# Mutating a minibinder against an O-methyltransferase dimerisation domain

Target (plant O-methyltransferase dimerisation domain-containing protein, from Actinomycetes): MSTATQTMEQHEIIWTLTNHVVVSRSVHVVAEFGVADHIDDEVVSVKQLASACAANPDALDRVLHLLAAHGIFERHADGYRHTEASRLLCTEHPRSMVPSPA

Starting minibinder, 94 residues: SSRERKEEIVEEIEEVVEEILSLADVFSEKEKKQIRDFFDELLKEILKNAKSSDDVKKIVERFEPKAEKEDPSPSVLMVMKPLMDFVLILFGLH

Here is the predicted structure of the unmutated complex.
Amino acid sequence: MSTATQTMEQHEIIWTLTNHVVVSRSVHVVAEFGVADHIDDEVVSVKQLASACAANPDALDRVLHLLAAHGIFERHADGYRHTEASRLLCTEHPRSMVPSPA
Amino acid sequence: SSRERKEEIVEEIEEVVEEILSLADVFSEKEKKQIRDFFDELLKEILKNAKSSDDVKKIVERFEPKAEKEDPSPSVLMVMKPLMDFVLILFGLH
Repeated sequence: MSTATQTMEQHEIIWTLTNHVVVSRSVHVVAEFGVADHIDDEVVSVKQLASACAANPDALDRVLHLLAAHGIFERHADGYRHTEASRLLCTEHPRSMVPSPA
Repeated sequence: SSRERKEEIVEEIEEVVEEILSLADVFSEKEKKQIRDFFDELLKEILKNAKSSDDVKKIVERFEPKAEKEDPSPSVLMVMKPLMDFVLILFGLH
């Protein structure tokens, strides 16, 4: 029986797996609130996005900060803008991943 | 916010905890118990005492040092922070 383990590699795997699960669930949450639809080609402040989505600004910033660390939105000092990935969350995008209500 | 909505959020978080613990199969039974017990206690406190998202934030902040007091392995630490952030995201948005 072999149980050889590389400790540093294991920590990175756990970090990666945990973040993938949390990010996946967070993408779903952001899609439910329609956040991506309120960002066009400019940086939009968290205050404006929270008002537009009827969302708590601290919680919204927290989820967007997480997603931006994974390339889903781009974080700036004064708010967020789209990346190629976050545009897929727009309901009117040709390859949108957000289901349209019907 | 209604008790039923909070219970739905708790179930979502519990599902995520179990998903993480099952995917890697790298946690010892002691580590799994430590993670489960921490989030069980945290979520029970939120259900019992939180009436606003500010209350949830204060409860999570109170629990953060508890995560470090039981001499957690690096593996346990790597799970705790993203999951506590997820708690704040879900309770803050819903």

The site was largely helical. Binder helix 1 lay against target T18, V21 and R25, while helix 4 ran from target H11 and W15, past V22, to F33, A59, L60, R62 and V63. All structures and outcomes here were computed, and none was measured.

Each design was made from the baseline, the best sequence up to that point, and compared with it. Residues belong to the binder unless labelled as the target's.

## Design 1: E19R+A24F+F27M

E19, in helix 1, touched target V21 and formed a salt bridge with target R25. Loop residues A24 and F27 grazed target L17 and I14, respectively. Expected affinity was about unchanged, so the baseline stayed. R19 lost the bridge and M27 remained peripheral, but F24 lay against target I14 and L17, perhaps offsetting the loss.

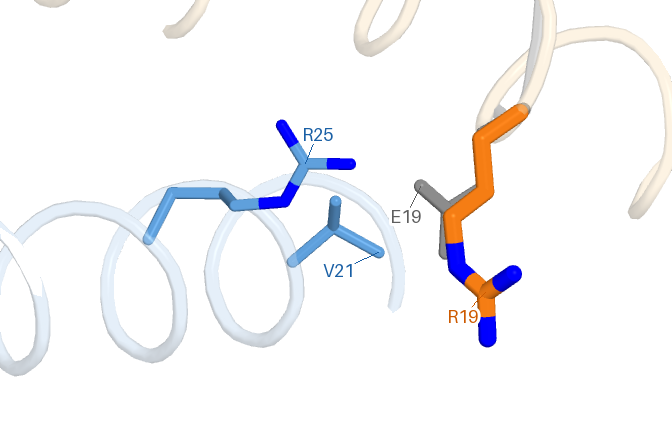
E19R beside target V21 and R25, with the old side chain gray, the new one orange and target residues blue. In every panel, a dashed line is a polar contact in that particular model; the text follows the consensus of the predictions, so the two can differ.

## Design 2: E19V

The same bridging glutamate was replaced on its own. The mutation was expected to reduce affinity and was dropped. V19 made no lasting contact with the target, probably because valine is short and has no charge to offer an arginine.

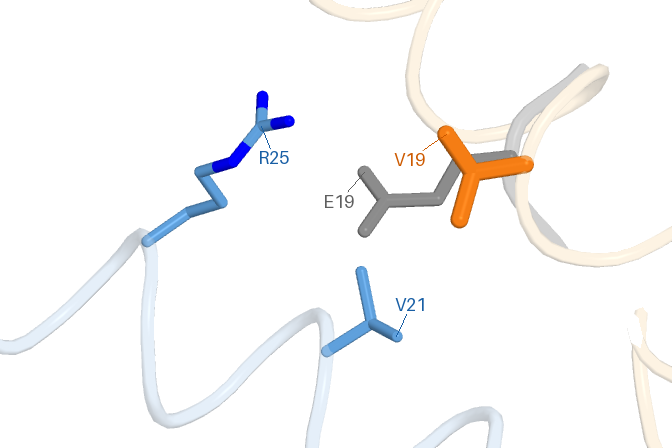
E19V with target V21 and R25.

## Design 3: E19D+K57Y

Alongside E19, this design changed K57 in helix 3, which paired with target D58 but sat near the positive target R62. Predicted affinity fell, and the baseline stood. D19 still bridged to target R25, whereas Y57 lost touch with the target. Either the missing lysine bridge or the shorter acid could have been responsible.

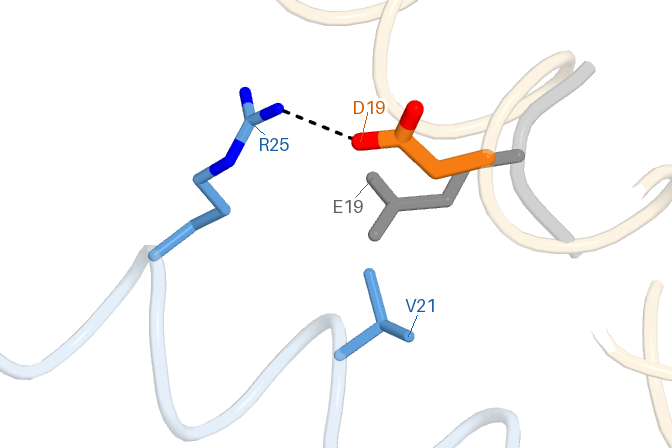
E19D with target V21 and R25.

## Design 4: S75N+D85E

In helix 4, S75 brushed target H11 and I14, and D85 only just reached target R62. The pair was expected to enhance affinity and became the baseline. N75 hydrogen-bonded to target Q10 and rested against target I14, while E85 formed a salt bridge with target R62. Extra reach plausibly helped at both positions, though their contributions were not separated.

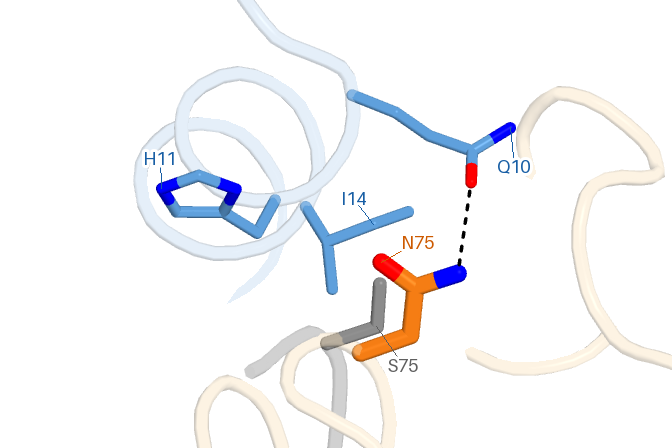
S75N with target Q10, H11 and I14.

## Design 5: E15R+F27W+E85H

E15, in helix 1, skimmed target R25, F27 now lay against target I14, and E85 held its new bridge. These mutations were expected to reduce affinity and were discarded. R15 had no stable partner, W27 kept the old contact, and H85 touched target R62 without a salt bridge. Removing acids near the target's arginines was a likely cost.

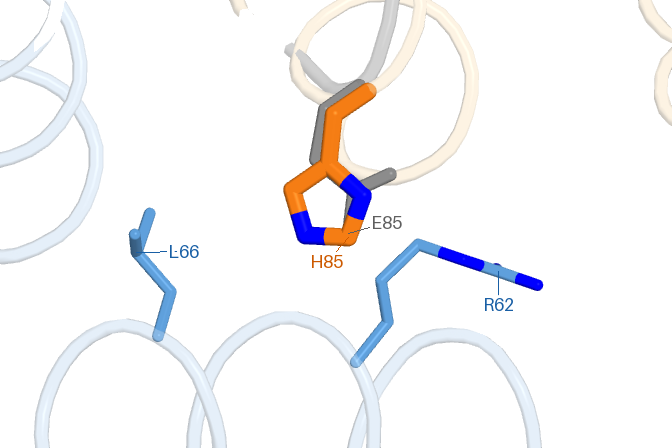
E85H with target R62 and L66.

## Design 6: L23S+M78L

L23, in helix 1, contacted target L17, and M78, in helix 4, covered target H11, I14 and W15. No clear change in affinity was predicted, and neither mutation was kept. S23 still met target L17. L78 lost target W15, but N75 gained a hydrogen bond to target H11, possibly an even trade.

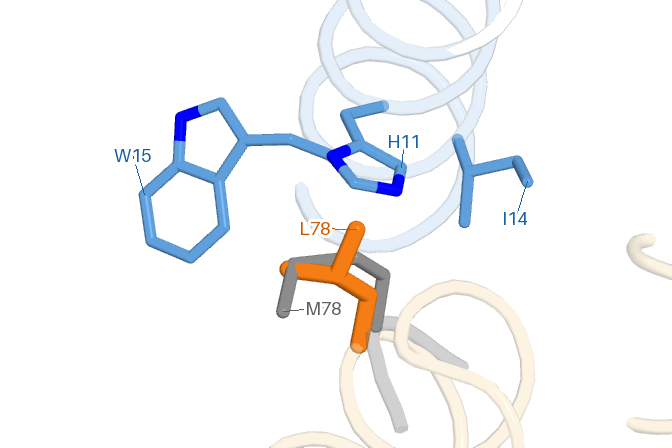
M78L with target H11, I14 and W15.

## Design 7: E12D+E19L+L93F

E12 and E19 both bridged from helix 1 to target R25. L93, at the end of helix 4, nestled among target F33, A59, L60 and V63. The combination was expected to reduce affinity greatly and was rejected. F93 additionally reached target V29 and A55, but neither D12 nor L19 kept its bridge. Lost charge pairing may have outweighed the added contact, or the ring may have crowded the pocket.

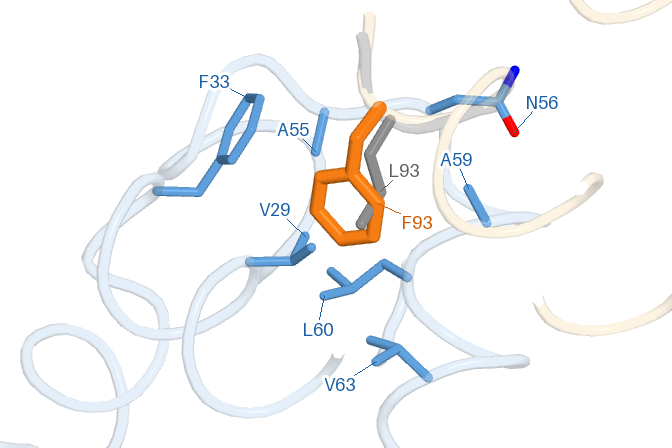
L93F among target V29, F33, A55, N56, A59, L60 and V63.

## Design 8: E15R+I89T

E15 lay at the fringe of target R25, and I89, in helix 4, leaned on target R62 and V63. A large loss of affinity was expected, so the baseline remained. R15 put a positive charge near target R25, and T89 retained only target V63. Repulsion and a smaller nonpolar surface could both have contributed.

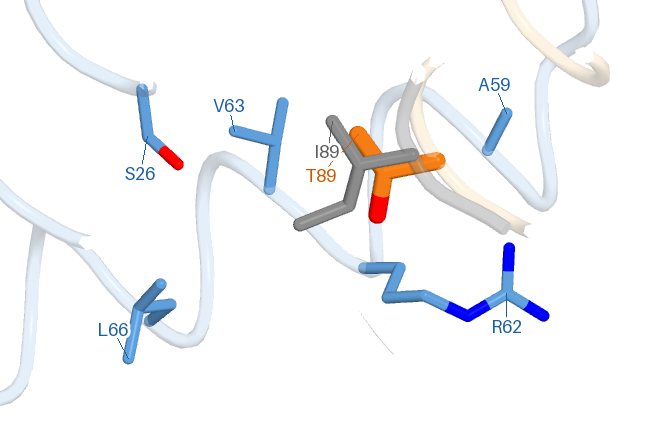
I89T with target S26, A59, R62, V63 and L66.

## Design 9: E19D+P82A+E85M

E19 and E85 bridged to target R25 and R62, respectively, while P82, in helix 4, fitted against target W15, T18 and N19. This set was expected to reduce affinity sharply and was abandoned. D19 kept its bridge, but A82 merely grazed target T18, and M85 exchanged its bridge for nonpolar contact with target R62 and L66. N75 also lost its bond to target Q10, suggesting that helix 4 was less well seated.

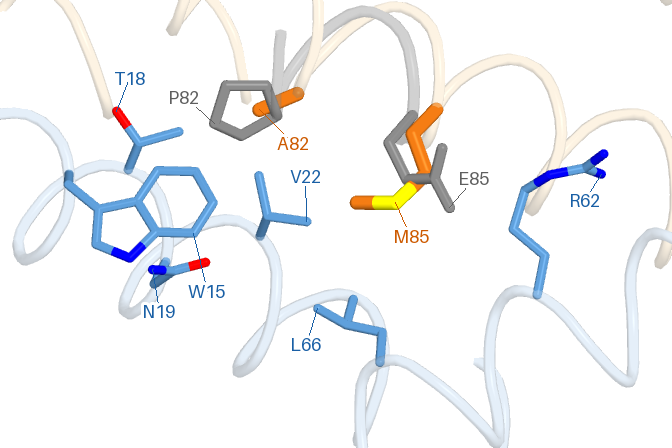
P82A and E85M with target W15, T18, N19, V22, R62 and L66.

## Design 10: M78A

M78 spanned target H11, I14 and W15. Shortening it was expected to enhance affinity, and this design became the baseline. A78 still touched target I14 and W15, N75 gained a hydrogen bond to the backbone of target H11, and L83 reached target T18. The methyl group probably let the helix settle closer than methionine or leucine had allowed.

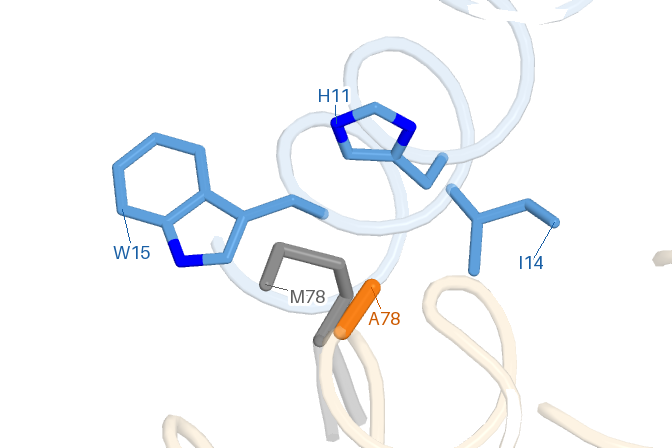
M78A with target H11, I14 and W15.

## Design 11: L90M+G92S

Near the end of helix 4, L90 brushed target V29, and G92 brushed target N56 and A59. Predicted affinity held about level, and the baseline was retained. M90 met target V29 more fully, and L93 gained a backbone hydrogen bond with target N56, although S92 stayed peripheral. Looser contact at L83 and E85 may have cancelled these gains.

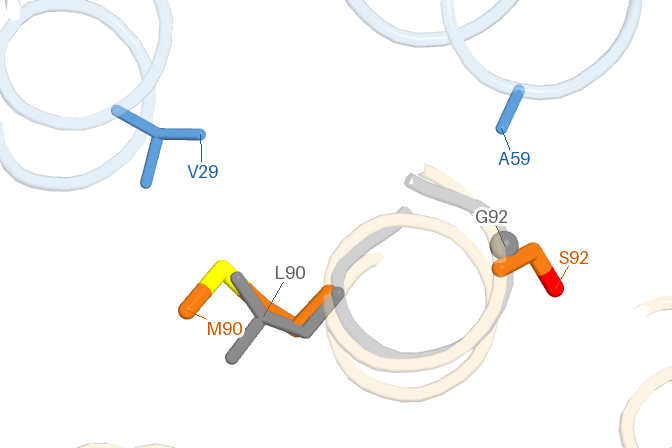
G92S and L90M with target V29 and A59.

## Design 12: P82E+I89N

P82 sat against target W15, T18 and N19, and I89 against target R62 and V63. The pair was expected to reduce affinity substantially and was not kept. E82 lost target W15, and although N89 hydrogen-bonded to target R62, N75 lost its bonds to target Q10 and H11. Polar groups seemed poorly suited to at least one of these closely packed positions.

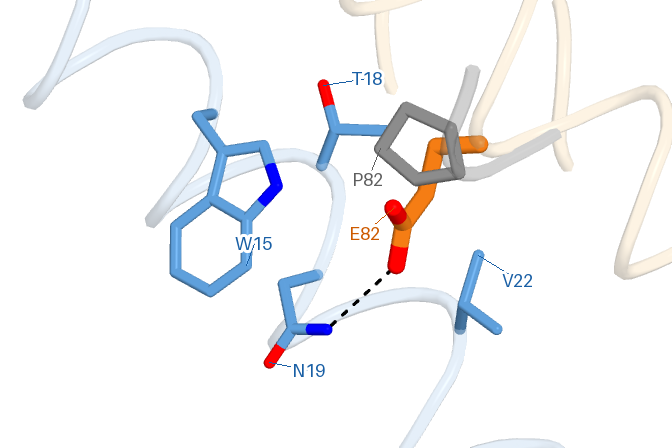
P82E with target W15, T18, N19 and V22.

## Design 13: V26G+P74K+G92S

Loop residue V26 touched target I14, P74 in helix 4 touched target H11, and G92 skirted target N56 and A59. Together the mutations were expected to enhance affinity, and all entered the baseline. K74 kept the histidine contact, while G26 and S92 made only glancing ones. Glycine's flexibility may have enabled a new hydrogen bond from the D25 backbone to target Q10. The backbone bond between L93 and target N56 also returned, but it had brought no net gain in design 11.

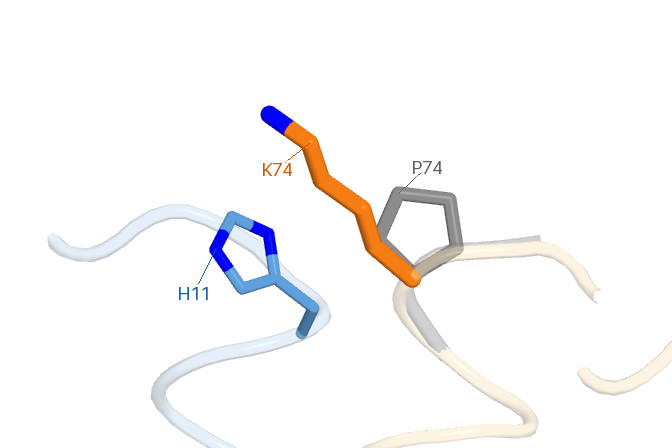
P74K with target H11.

## Design 14: E12K+F86I

E12 bridged to target R25, and F86, in helix 4, lay across target V22 and R25. Expected affinity dropped steeply, leaving the baseline in place. K12 paired with target E32 instead, and I86 reached only target V22. Target R25 thus lost both an acid and an aromatic neighbour, for which the new bridge apparently could not compensate.

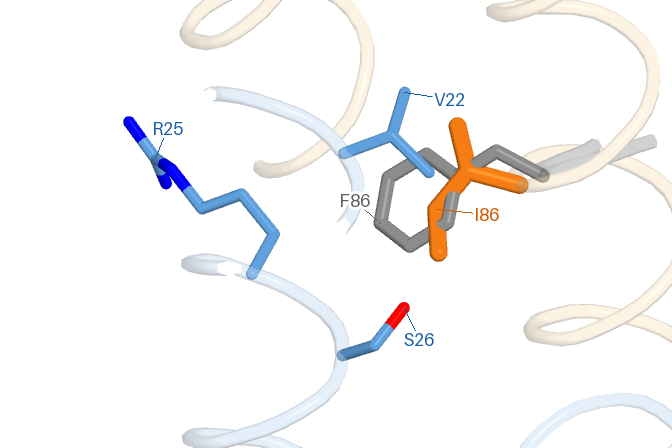
F86I with target V22, R25 and S26.

## Design 15: V79A

V79, in helix 4, made only light contact with target I14 and T18. The mutation was expected to reduce affinity and was set aside. A79 rested against target I14, but D25 and N75 lost their bonds to target Q10, and K74 left target H11. Valine may have served as a spacer that kept these neighbours aligned.

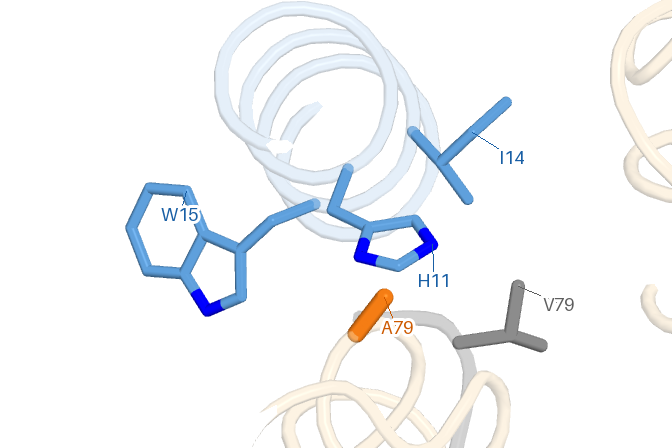
V79A with target H11, I14 and W15, the old binder superimposed on the new pose.

## Design 16: I89M

I89 contacted target R62 and V63. Methionine here was expected to reduce affinity, so isoleucine stayed. M89 kept only target V63, and both the E85 bridge and the L88 contact with target R62 disappeared. The branched isoleucine probably helped hold that arginine in place, a role that nonpolar character alone did not fill.

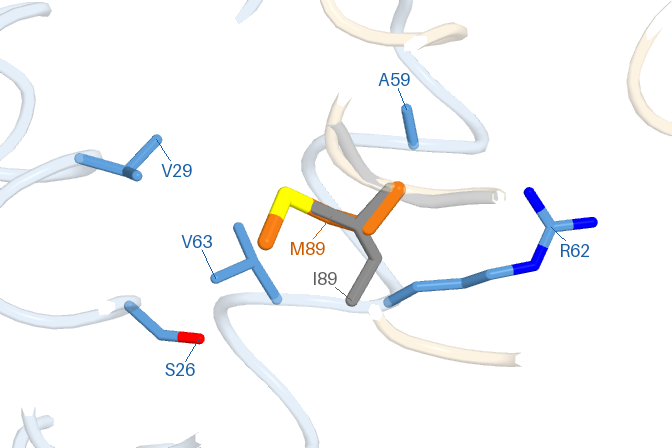
I89M with target S26, V29, A59, R62 and V63.

## Design 17: V79L+L83E

V79 lightly touched target I14 and T18, and L83, a helical turn away, grazed target V22. A marked reduction in affinity was predicted, and both mutations were dropped. L79 now met target H11 and W15, while E83 lay against target T18 and V22 with no charged partner. The D25, K74 and N75 interactions lost in design 15 vanished again, suggesting that valine's size mattered, though the added charge may also have hurt.

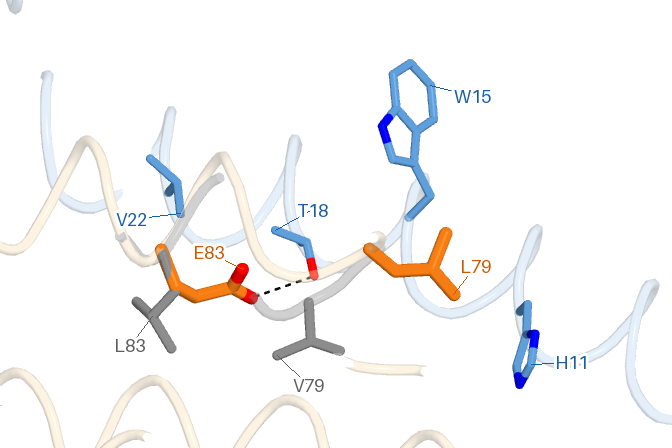
V79L and L83E with target H11, W15, T18 and V22, the old binder superimposed on the new pose.

## Design 18: E12D+V16I

In helix 1, E12 bridged to target R25, and V16 contacted target V21 and R25. The pair was expected to leave affinity much as it was, and the baseline stood. I16 kept both contacts, while D12 lost the bridge. That loss was evidently tolerable here, perhaps because other acids remained nearby.

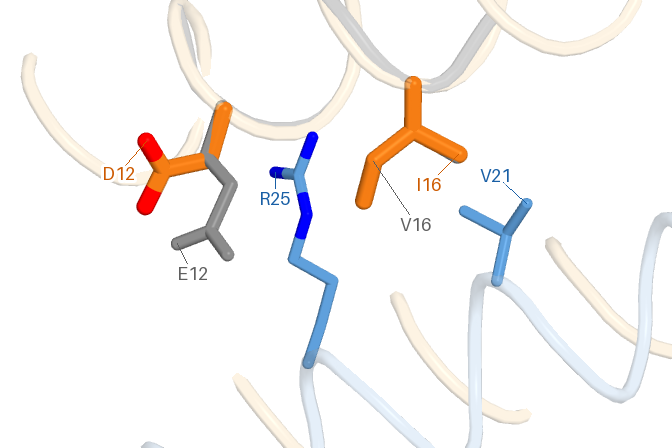
V16I and E12D with target V21 and R25.

## Design 19: I20V+E45D+I46L

I20, in helix 1, met target T18 and V21, while E45 and I46, in helix 2, lay outside the interface. Little difference in affinity was expected, and the mutations were not adopted. V20 preserved both contacts, and D45 and L46 stayed clear of the target, as might be expected of conservative substitutions.

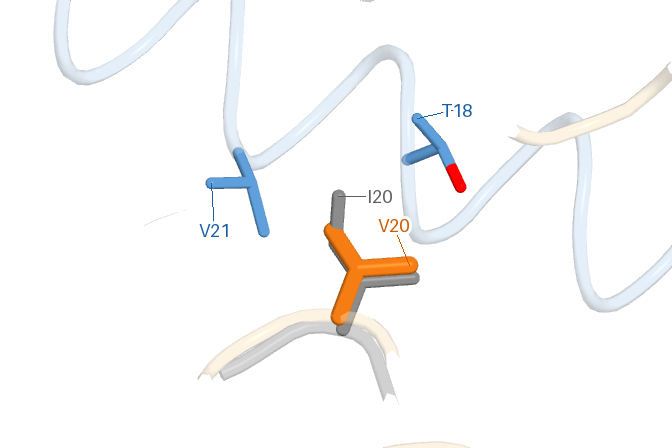
I20V with target T18 and V21.

## The final design

Design 13 was the best overall, carrying V26G+P74K+S75N+M78A+D85E+G92S. It was expected to enhance affinity greatly over the starting binder, and its interface was predicted with confidence.

Final sequence: SSRERKEEIVEEIEEVVEEILSLADGFSEKEKKQIRDFFDELLKEILKNAKSSDDVKKIVERFEPKAEKEDPSKNVLAVMKPLMEFVLILFSLH

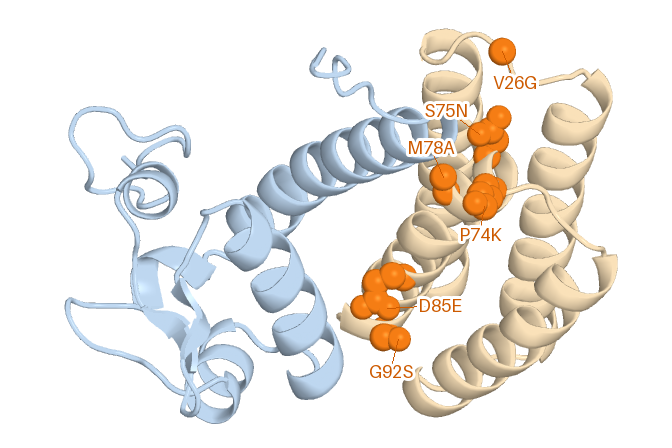
The final complex, with the target pale blue, the binder pale orange and side chains that differ from the start as orange spheres.

## What the target wants from a binder

The predictions favored acids facing the target's arginines: E12, E15 and E19 around target R25, and E85 beside target R62. Removing E19 alone lowered expected affinity, although some designs that lost a bridge to target R25 broke even.

Helix 4 carried much of the interface, and fit seemed to matter more than bulk. The models preferred a small alanine at 78, valine at 79 and branched isoleucine at 89, each supported by a single mutation. Evidence from combined mutations favored keeping P82 against target W15, aromatic F86 over target V22 and R25, and L93 in the pocket by target F33. V16 and I20 supplied nonpolar contact from helix 1 and tolerated similar side chains.

Around target Q10 and H11, the favored arrangement used hydrogen bonds from N75 and the loop backbone beside G26. The predictions argued against disturbing those bonds, stripping the acids from either target arginine, or placing polar side chains at 82, 83 and 89, although the polar substitutions were only tested alongside other mutations.